Target, a DUF4160 domain-containing protein from Cytophagaceae: MPTIFRKQGWRVFFYSNEGNEQMHIHAIKGETEVKYWISQKLNMISYANSFNLKPMQQREIEELLIEQLPRIIKTWNNYFNFYQ

Starting nanobody: QVQLQESGGGLVQAGGSLRLSCAASGHTSRIFAIGWFRQAPGKEREFVGAINLLNGDTSYADSVKDRFTISRDNAKNTVYLEMNNLKPEDTAVYYCAATIVIRDDLSIPEWYNYWGQGTQVTVSS

Folding the sequences together gives this model.
């Protein structure tokens, strides 16, 4: 489970066996879990699913993900090496 | 960070018209959609309408859809709310809000990441 970054109690990562799926991340903070899809084409994110996510936490993680989006895209692409 | 500033509020007689502006600044390329909400004293904040900035689609609450129009000027990073045939029940503080996440339903205030400070609209009978 490669970690992309840790910030504000969130750990943002992906699973090493999910490289064939659409680009996405998982984030955890305590008992809270959330998944977002990443659109590299649009440079945007969309909600996928969550467990125990409150509205304030949702806005918090969304702002962190958008701030870090270039890092997320680069880390995903470097790790999965899709073309080779 | 995205900052939003409403302007154009004021006092207007019933049946009149008013145009509100929502000027966006900061990281505006991150904005997926702009929504308009309003709140009257003692009431919950309610959805007025929204514009998807990727495709220009608009949506409106039923109570306003034949009277209000949302438009944009991309060169100025500004969204407008044109309000026609105003009624006393349209009296409220009007807020614009931005979401930075792709959403199918733009009427949910909890999904908006950034909010303006509001502008007062008062419609006298």
């Amino acid at each position: 489970m490669p970690t992309i970054f840790r910030k504000q109690g969130w750990r943002v990562f992906f699973y090493s066996n999910e490289g064939n799926e659409q680009m996405h991340i998982h984030a955890i903070k305590g008992e809270t879990e959330v998944k977002y899809w990443i659109s590299q084409k649009l440079n945007m994110i969309s909600y996928a699913n969550s467990f125990n996510l409150k509205p304030m936490q949702q806005r918090e993680i969304e702002e962190l993900l958008i701030e870090q989006l270039p890092r997320i895209i680069k880390t995903w692409n470097n790790y999965f090496n899709f073309y080779q | 960070q995205v900052q939003l500033q409403e302007s154009g509020g004021g006092l207007v007689q019933a049946g009149g018209s008013l145009r509100l502006s929502c000027a966006a600044s900061g990281h505006t390329s991150r904005i997926f959609a702009i929504g308009w909400f309003r709140q009257a004293p003692g009431k919950e904040r309610e959805f007025v309408g929204a514009i998807n900035l990727l495709n220009g689609d608009t949506s409106y609450a039923d109570s306003v859809k034949d009277r209000f129009t949302i438009s944009r000027d991309n060169a100025k990073n500004t969204v407008y709310l044109e309000m026609n045939n105003l009624k006393p029940e349209d009296t409220a503080v009007y807020y614009c809000a931005a979401t930075i996440v792709i959403r199918d339903d733009l009427s949910i205030p909890e999904w908006y990441n950034y909010w303006g400070q509001g502008t007062q609209v008062t419609v006298s009978s």

The site had two parts. The target's Leu42 sat in a loop leading into a strand carrying Met44, Ile45 and Ser46, and beside them lay a helical face with Pro55, Gln58, Arg59, Glu62, Glu63 and Ile66. The binder's CDR3 reached across both, with further contacts from CDR1 and CDR2. Numbering is sequential along each chain, with no antibody scheme applied. All structures and outcomes here were computed, and none was measured.

## Trial 1: Leu54→Val

Taken on its own, Leu54→Val in CDR2 appeared neutral for predicted binding. Leucine had rested against the target's Leu42 and Met44, while the shorter valine reached only Met44, suggesting that the Leu42 contact mattered little. The starting design stayed.

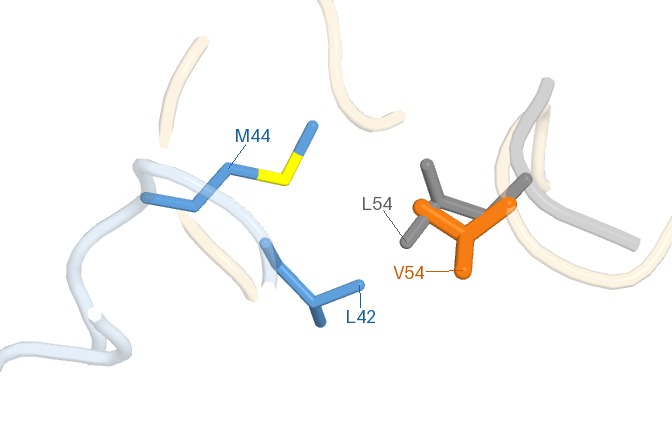
Leu54→Val beside target Leu42 and Met44, with the old side chain gray, the new one orange and target residues blue. Each close-up shows one of several predicted models, with close polar atoms joined by dashes; some don't hold up in repeat predictions, and the text doesn't count them.

## Trial 2: Val101→Asn

Introduced into CDR3, Val101→Asn was a setback for predicted binding, and was not kept. Valine had nestled against the target's Ile45, Ser46 and Glu62, where strand met helix. The variant could not be placed reliably, so the reason is uncertain, but covering a polar amide without hydrogen-bond partners is usually costly.

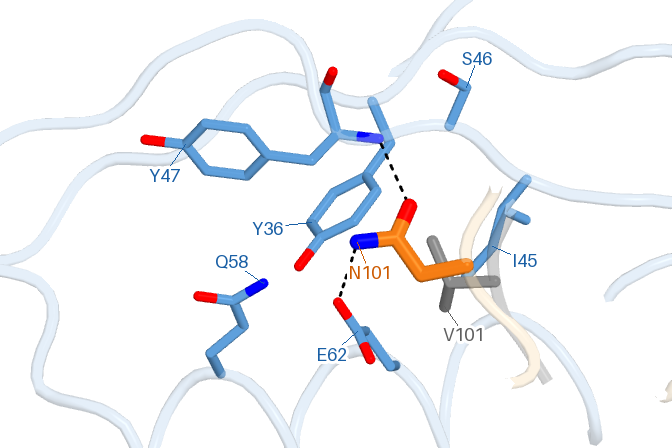
Val101→Asn with target Ile45, Ser46, Glu62 and their neighbors.

## Trial 3: Trp111→Asp

Trp111→Asp in CDR3 was predicted to benefit binding. The bulky tryptophan had only grazed the target's Gln58, whereas aspartate formed a hydrogen bond with it. A small acceptor probably suited that glutamine's amide better than a mostly unused ring. This became the best design so far.

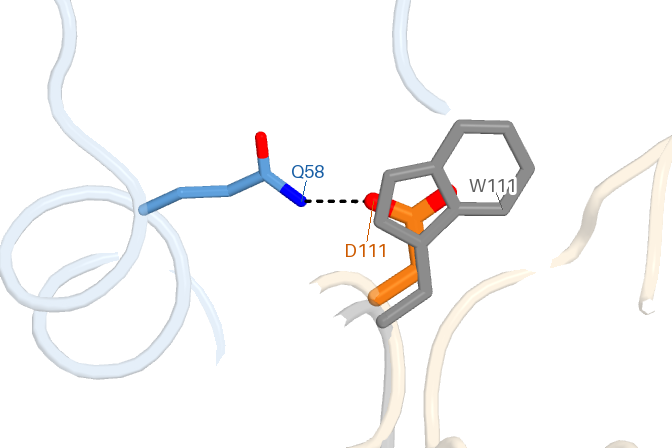
Trp111→Asp beside target Gln58.

## Trial 4: Ile100→Leu

If tested, Ile100→Leu in CDR3 would be expected to come out behind the best design so far. Isoleucine had lain against the target's Glu63 and Ile66, and leucine kept only Ile66. The two are the same size, so the position of the branch probably mattered. Ile100 stayed.

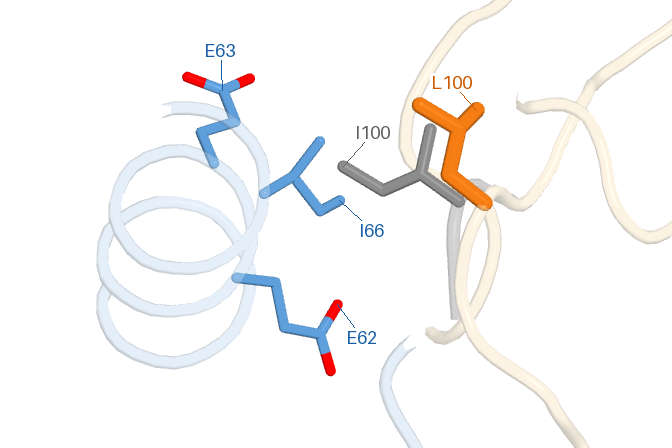
Ile100→Leu with target Glu62, Glu63 and Ile66.

## Trial 5: Val101→Gln

When Val101→Gln was modeled, the complex was strongly destabilized. As with asparagine, no trustworthy binding geometry emerged to compare with valine's fit against the target's Ile45, Ser46 and Glu62. Both results suggested a need for a compact nonpolar side chain, and Val101 stayed.

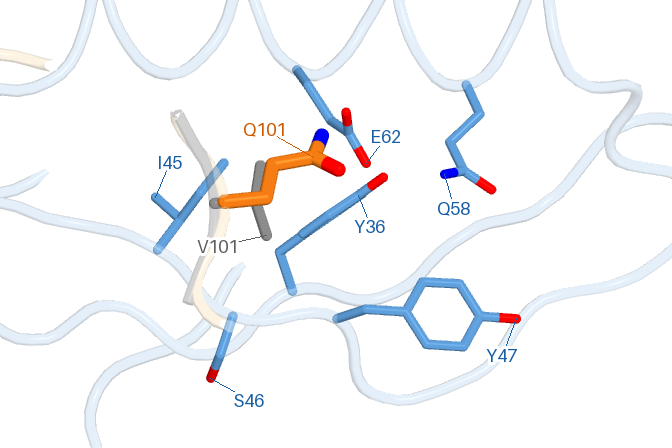
Val101→Gln, laid onto the earlier design's pose, with target Ile45, Ser46, Glu62 and their neighbors.

## Trial 6: Arg30→Trp

By itself, Arg30→Trp in CDR1 appeared to favor binding in the model. Arginine had touched only the target's Ile66, while tryptophan covered Ile66 and Glu67, probably because a broad ring makes a better lid for exposed hydrocarbon. The binder's Tyr114 also gained a hydrogen bond to the target's Glu63, and its Ile100 shifted from that glutamate to Glu62. Trp30 was carried forward alongside Asp111.

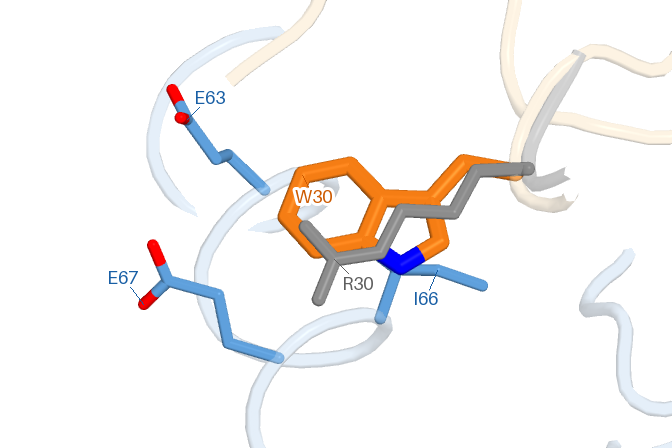
Arg30→Trp with target Glu63, Ile66 and Glu67.

## Trial 7: Leu54→Val, Glu110→Asp, Asn113→His

Introduced together, Leu54→Val, Glu110→Asp and Asn113→His were a neutral change for predicted binding. Val54 this time reached both Leu42 and Met44 on the target. In CDR3, Asp110 kept glutamate's contact with the target's Pro55 and its backbone hydrogen bond to Arg59, adding a salt bridge to that arginine. His113 preserved a hydrogen bond to the target's Glu62 and leaned on Arg59 and Glu62.

Losses elsewhere may have offset these gains, including the binder's Asp111 bond to target Gln58 and its Val101 contact with target Ser46. The set was not kept.

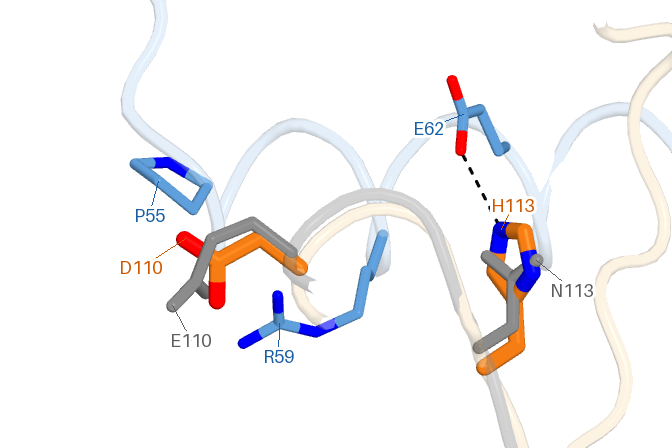
Glu110→Asp and Asn113→His with target Pro55, Arg59 and Glu62.

## Trial 8: Tyr114→Gly

Tyr114→Gly in CDR3 was predicted to be highly detrimental relative to the best design so far. Tyrosine had hydrogen-bonded to the target's Glu63, and glycine made no lasting contact. Swapping a ring for the most flexible residue may also have loosened the loop. Tyr114 stayed.

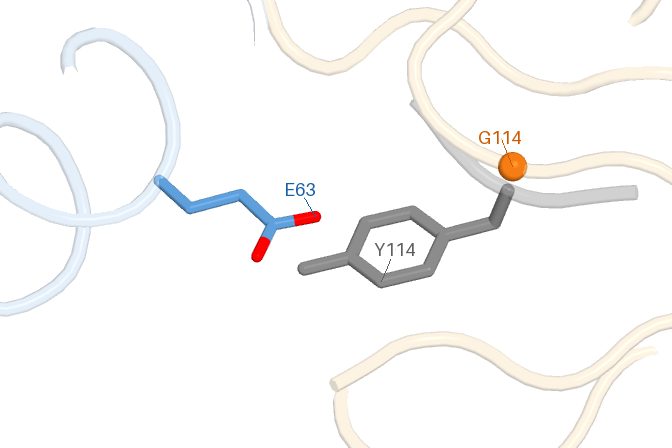
Tyr114→Gly beside target Glu63.

## Trial 9: Trp30→Phe, Leu54→Val, Ile102→Leu

A variant with Trp30→Phe, Leu54→Val and Ile102→Leu was predicted to come out far behind, and was dropped. Phe30 held the target's Ile66 but lost Glu67, Val54 lost the target's Leu42, and the binder's Tyr114 lost its bond to target Glu63.

In CDR3, Ile102 had lain along the target's Met44, Ile45 and Ser46, with a backbone-to-backbone hydrogen bond to Ile45. Leucine kept all this and added Leu42. Since Val54 alone had been neutral, suspicion fell on the other two substitutions, which could not be separated.

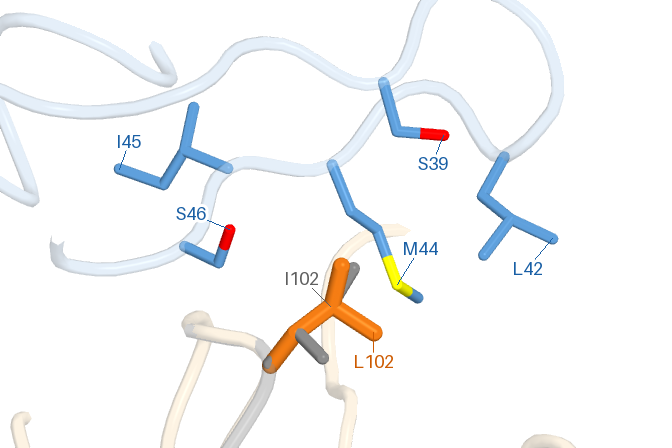
Ile102→Leu with target Leu42, Met44, Ile45 and Ser46.

## Trial 10: Asn113→Asp

Modeling Asn113→Asp greatly destabilized the complex. Asparagine could donate a hydrogen bond to the target's Glu62, whereas aspartate put a negative charge beside it, and repulsion was the likely problem. A new backbone bond to target Arg59 came with the loss of the binder's Glu110 contacts to Pro55 and Arg59 and its Asp111 bond to Gln58. Asn113 stayed.

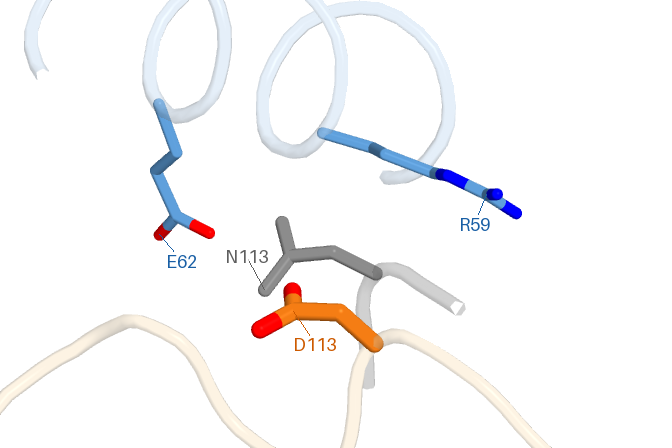
Asn113→Asp with target Arg59 and Glu62.

## Trial 11: Ile31→Val, Ile102→Val, Arg103→Lys

Taken together, Ile31→Val, Ile102→Val and Arg103→Lys appeared to disfavor binding strongly in the model, and were discarded. Position 31 in CDR1 only brushed the target's Met44 either way. Val102 kept the backbone bond but no longer packed against the target's Ile45 and Ser46. In CDR3, Arg103's salt bridge to target Glu62 vanished with lysine, which has the charge but lacks arginine's forked tip. The binder's Phe32 also lost target Met44, and no single substitution could be blamed.

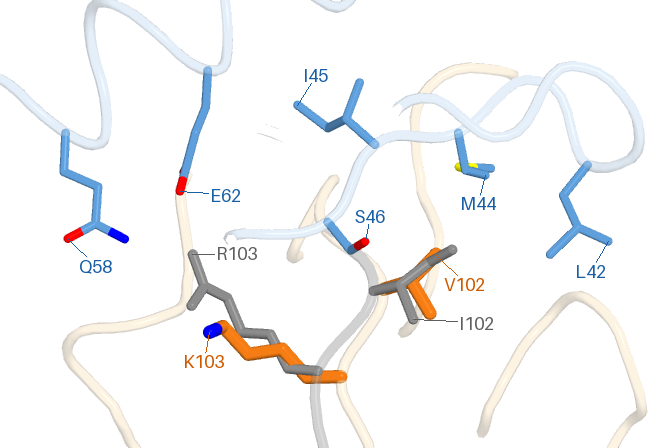
Ile102→Val and Arg103→Lys with target Met44, Ile45, Ser46 and Glu62.

## Trial 12: Ser29→Ile, Asp111→Pro, Asn113→Thr

In this binder, Ser29→Ile, Asp111→Pro and Asn113→Thr were a large setback for predicted binding. Position 29 in CDR1 remained barely within reach of the target's Met44. Pro111 gave up the hydrogen bond to target Gln58, and Thr113 traded the bond to target Glu62 for contacts with Gln58 and Arg59. The binder's Arg103 lost its salt bridge too, so Glu62 was stripped of both polar partners, a plausible contributor. None was kept.

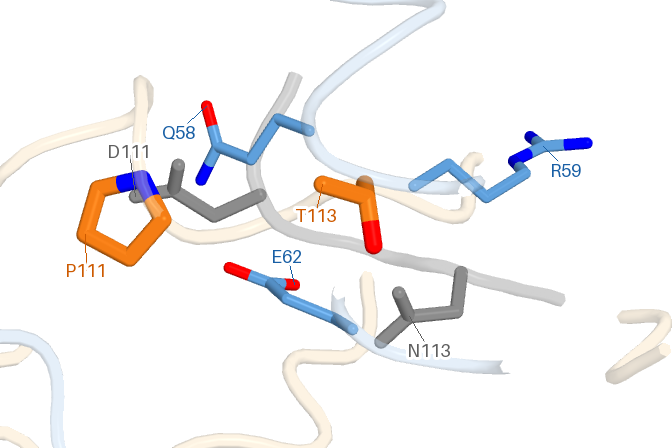
Asp111→Pro and Asn113→Thr with target Gln58, Arg59 and Glu62.

## Trial 13: Leu54→Val

Leu54→Val, now alongside Trp30 and Asp111, was predicted to be neutral for binding. Valine again held the target's Met44 and let go of Leu42. The binder's Asp111 bond to target Gln58 also disappeared without evident cost, so that bond may not have been the whole reason for aspartate's earlier benefit. Leu54 stayed.

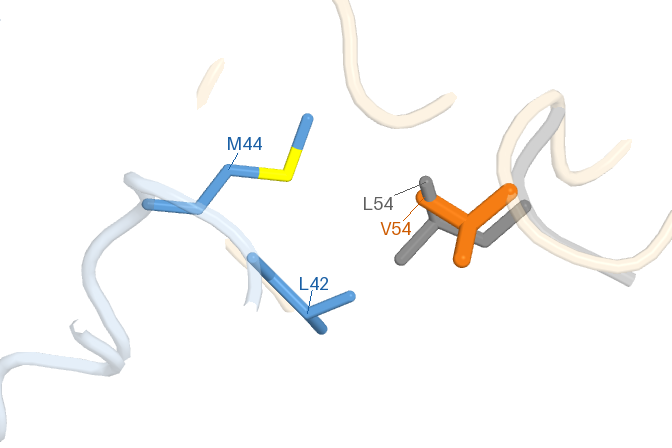
Leu54→Val with target Leu42 and Met44.

## Trial 14: Ile100→Lys

If tested, Ile100→Lys would be expected to fall far behind the best design so far. Isoleucine had been sitting against the target's Glu62 and Ile66, and the lysine variant had no dependable placement. Together with the leucine result, this suggested that a well-shaped nonpolar fit mattered more here than matching the nearby negative charges. Ile100 stayed.

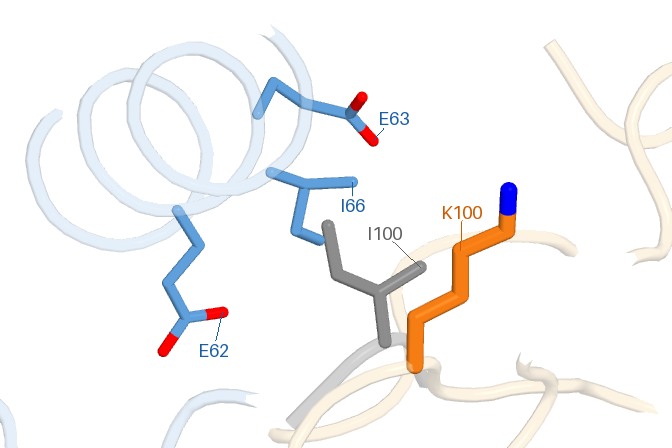
Ile100→Lys with target Glu62, Glu63 and Ile66.

## Trial 15: Phe32→His, Arg103→Ser, Tyr112→His

When Phe32→His, Arg103→Ser and Tyr112→His were modeled, the complex was sharply destabilized, and the set was dropped. Phe32 in CDR1 had covered the target's Met44, Arg103 had paired with target Glu62, and Tyr112 in CDR3 had only skimmed target Arg59. The new arrangement was too uncertain to read, though a more polar ring and a lost charge could each have hurt.

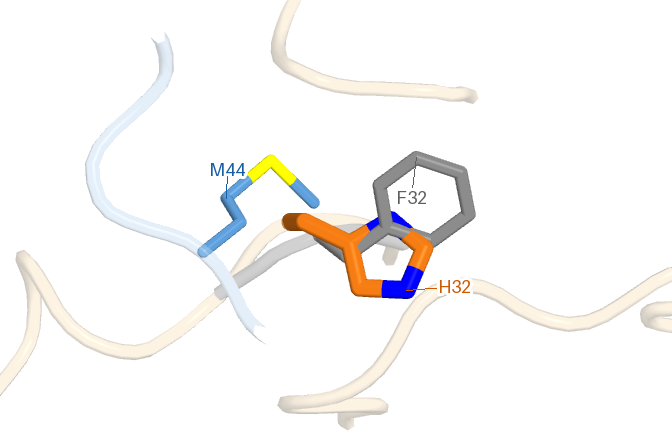
Phe32→His beside target Met44.

## Trial 16: Ser29→Leu, Leu54→Tyr, Ile102→Leu

As a group, Ser29→Leu, Leu54→Tyr and Ile102→Leu appeared to weigh heavily against predicted binding, and were not kept. Leu29, like serine, hardly met the target's Met44. Tyr54 retained target Leu42 and Met44 and added a hydrogen bond to Leu42's backbone. Leu102 kept its backbone bond to target Ile45 but stopped packing against it. These small changes did not explain so large a drop, although isoleucine's β-branched shape may suit strand pairing better than leucine's.

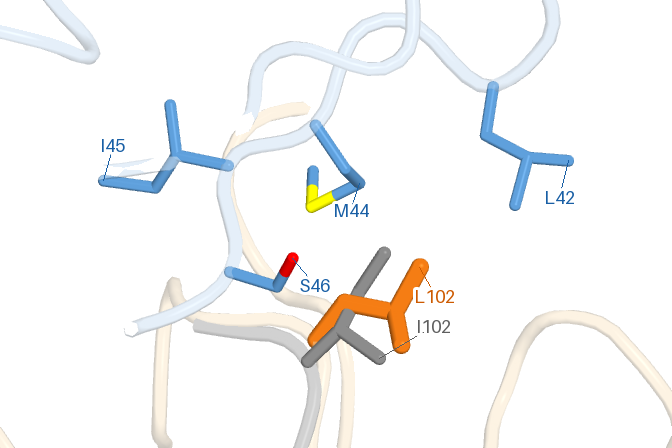
Ile102→Leu with target Leu42, Met44, Ile45 and Ser46.

## Trial 17: Ile108→Gly

Introduced into CDR3, Ile108→Gly made no real difference to predicted binding. Neither residue had a lasting contact with the target. The binder's Tyr114 lost its hydrogen bond to target Glu63 while Ile100 and Asn113 gained contact with that glutamate, hinting that the tyrosine's value went beyond one bond. Ile108 stayed.

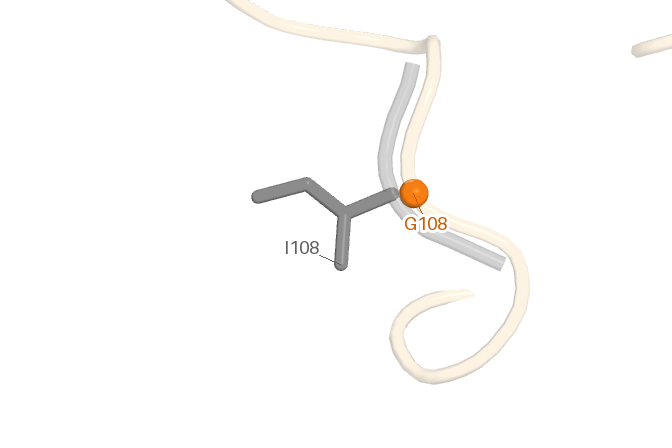
Ile108→Gly, with no target residue close enough to draw.

## Trial 18: Thr99→Asp, Glu110→Asp, Asn113→His

Thr99→Asp, Glu110→Asp and Asn113→His were predicted to be beneficial relative to the best design so far, and all were kept. Asp110 again added a salt bridge to the target's Arg59, and His113 lay against Arg59 and Glu62 while hydrogen-bonding to the latter. Position 99 in CDR3 made no steady target contact before or after.

The same pair had been neutral in trial 7, with Val54 and Thr99. This time the binder's Asp111 bond to target Gln58 survived, and Asp99 may have influenced the loop indirectly, but no substitution could be credited alone.

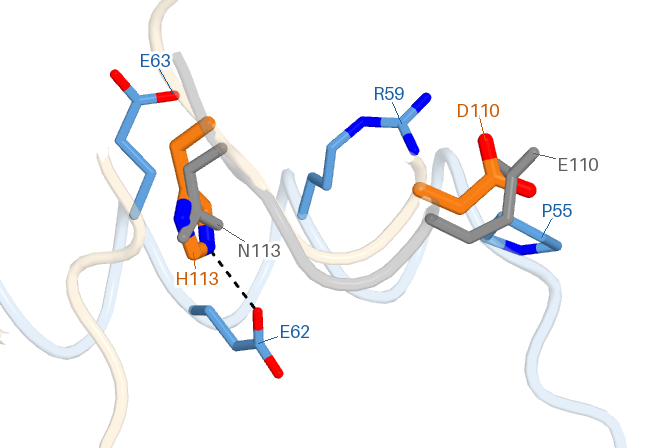
Glu110→Asp and Asn113→His with target Pro55, Arg59, Glu62 and Glu63.

## The resulting design

The overall best carried Arg30→Trp, Thr99→Asp, Glu110→Asp, Trp111→Asp and Asn113→His. It was predicted to bind far better than the starting nanobody, with a confidently modeled interface.

Final sequence: QVQLQESGGGLVQAGGSLRLSCAASGHTSWIFAIGWFRQAPGKEREFVGAINLLNGDTSYADSVKDRFTISRDNAKNTVYLEMNNLKPEDTAVYYCAADIVIRDDLSIPDDYHYWGQGTQVTVSS

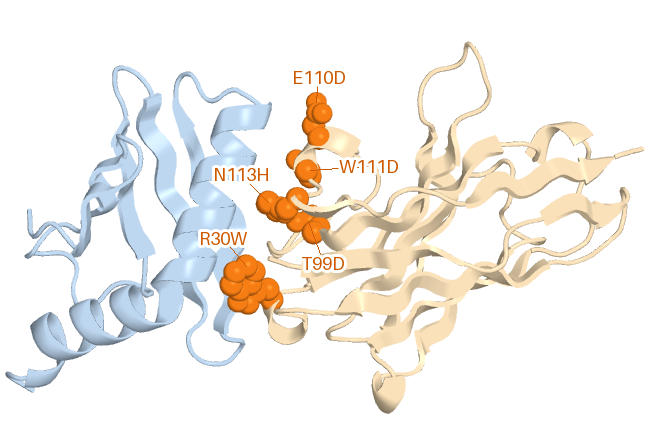
The whole final complex, with the target pale blue, the binder pale orange and side chains that differ from the start as orange spheres.

## What this target wants

The predictions favored a closely fitted nonpolar center on the binder: Ile100 against the target's Glu63 and Ile66, Val101 against Ile45 and Glu62, and Ile102 paired with the strand at Ile45. The evidence for Ile102 was less direct, since it was only replaced in combinations. At the edges, they favored a broad ring at binder position 30 over target Ile66 and Glu67, and retained Phe32 over Met44. Binder position 54 accepted leucine or valine, and 108 tolerated glycine.

Along the helical face, the favored design matched polar partners to the target's side chains: Asp111 for Gln58, Asp110 for Arg59, Arg103 and a hydrogen-bond donor at 113 for Glu62, and Tyr114 for Glu63. The predictions argued against polar amides at binder position 101, leucine or lysine at 100, a negative charge at 113 and glycine at 114. Even conservative substitutions in the center deserved caution, and extra contacts alone did not ensure better predicted binding.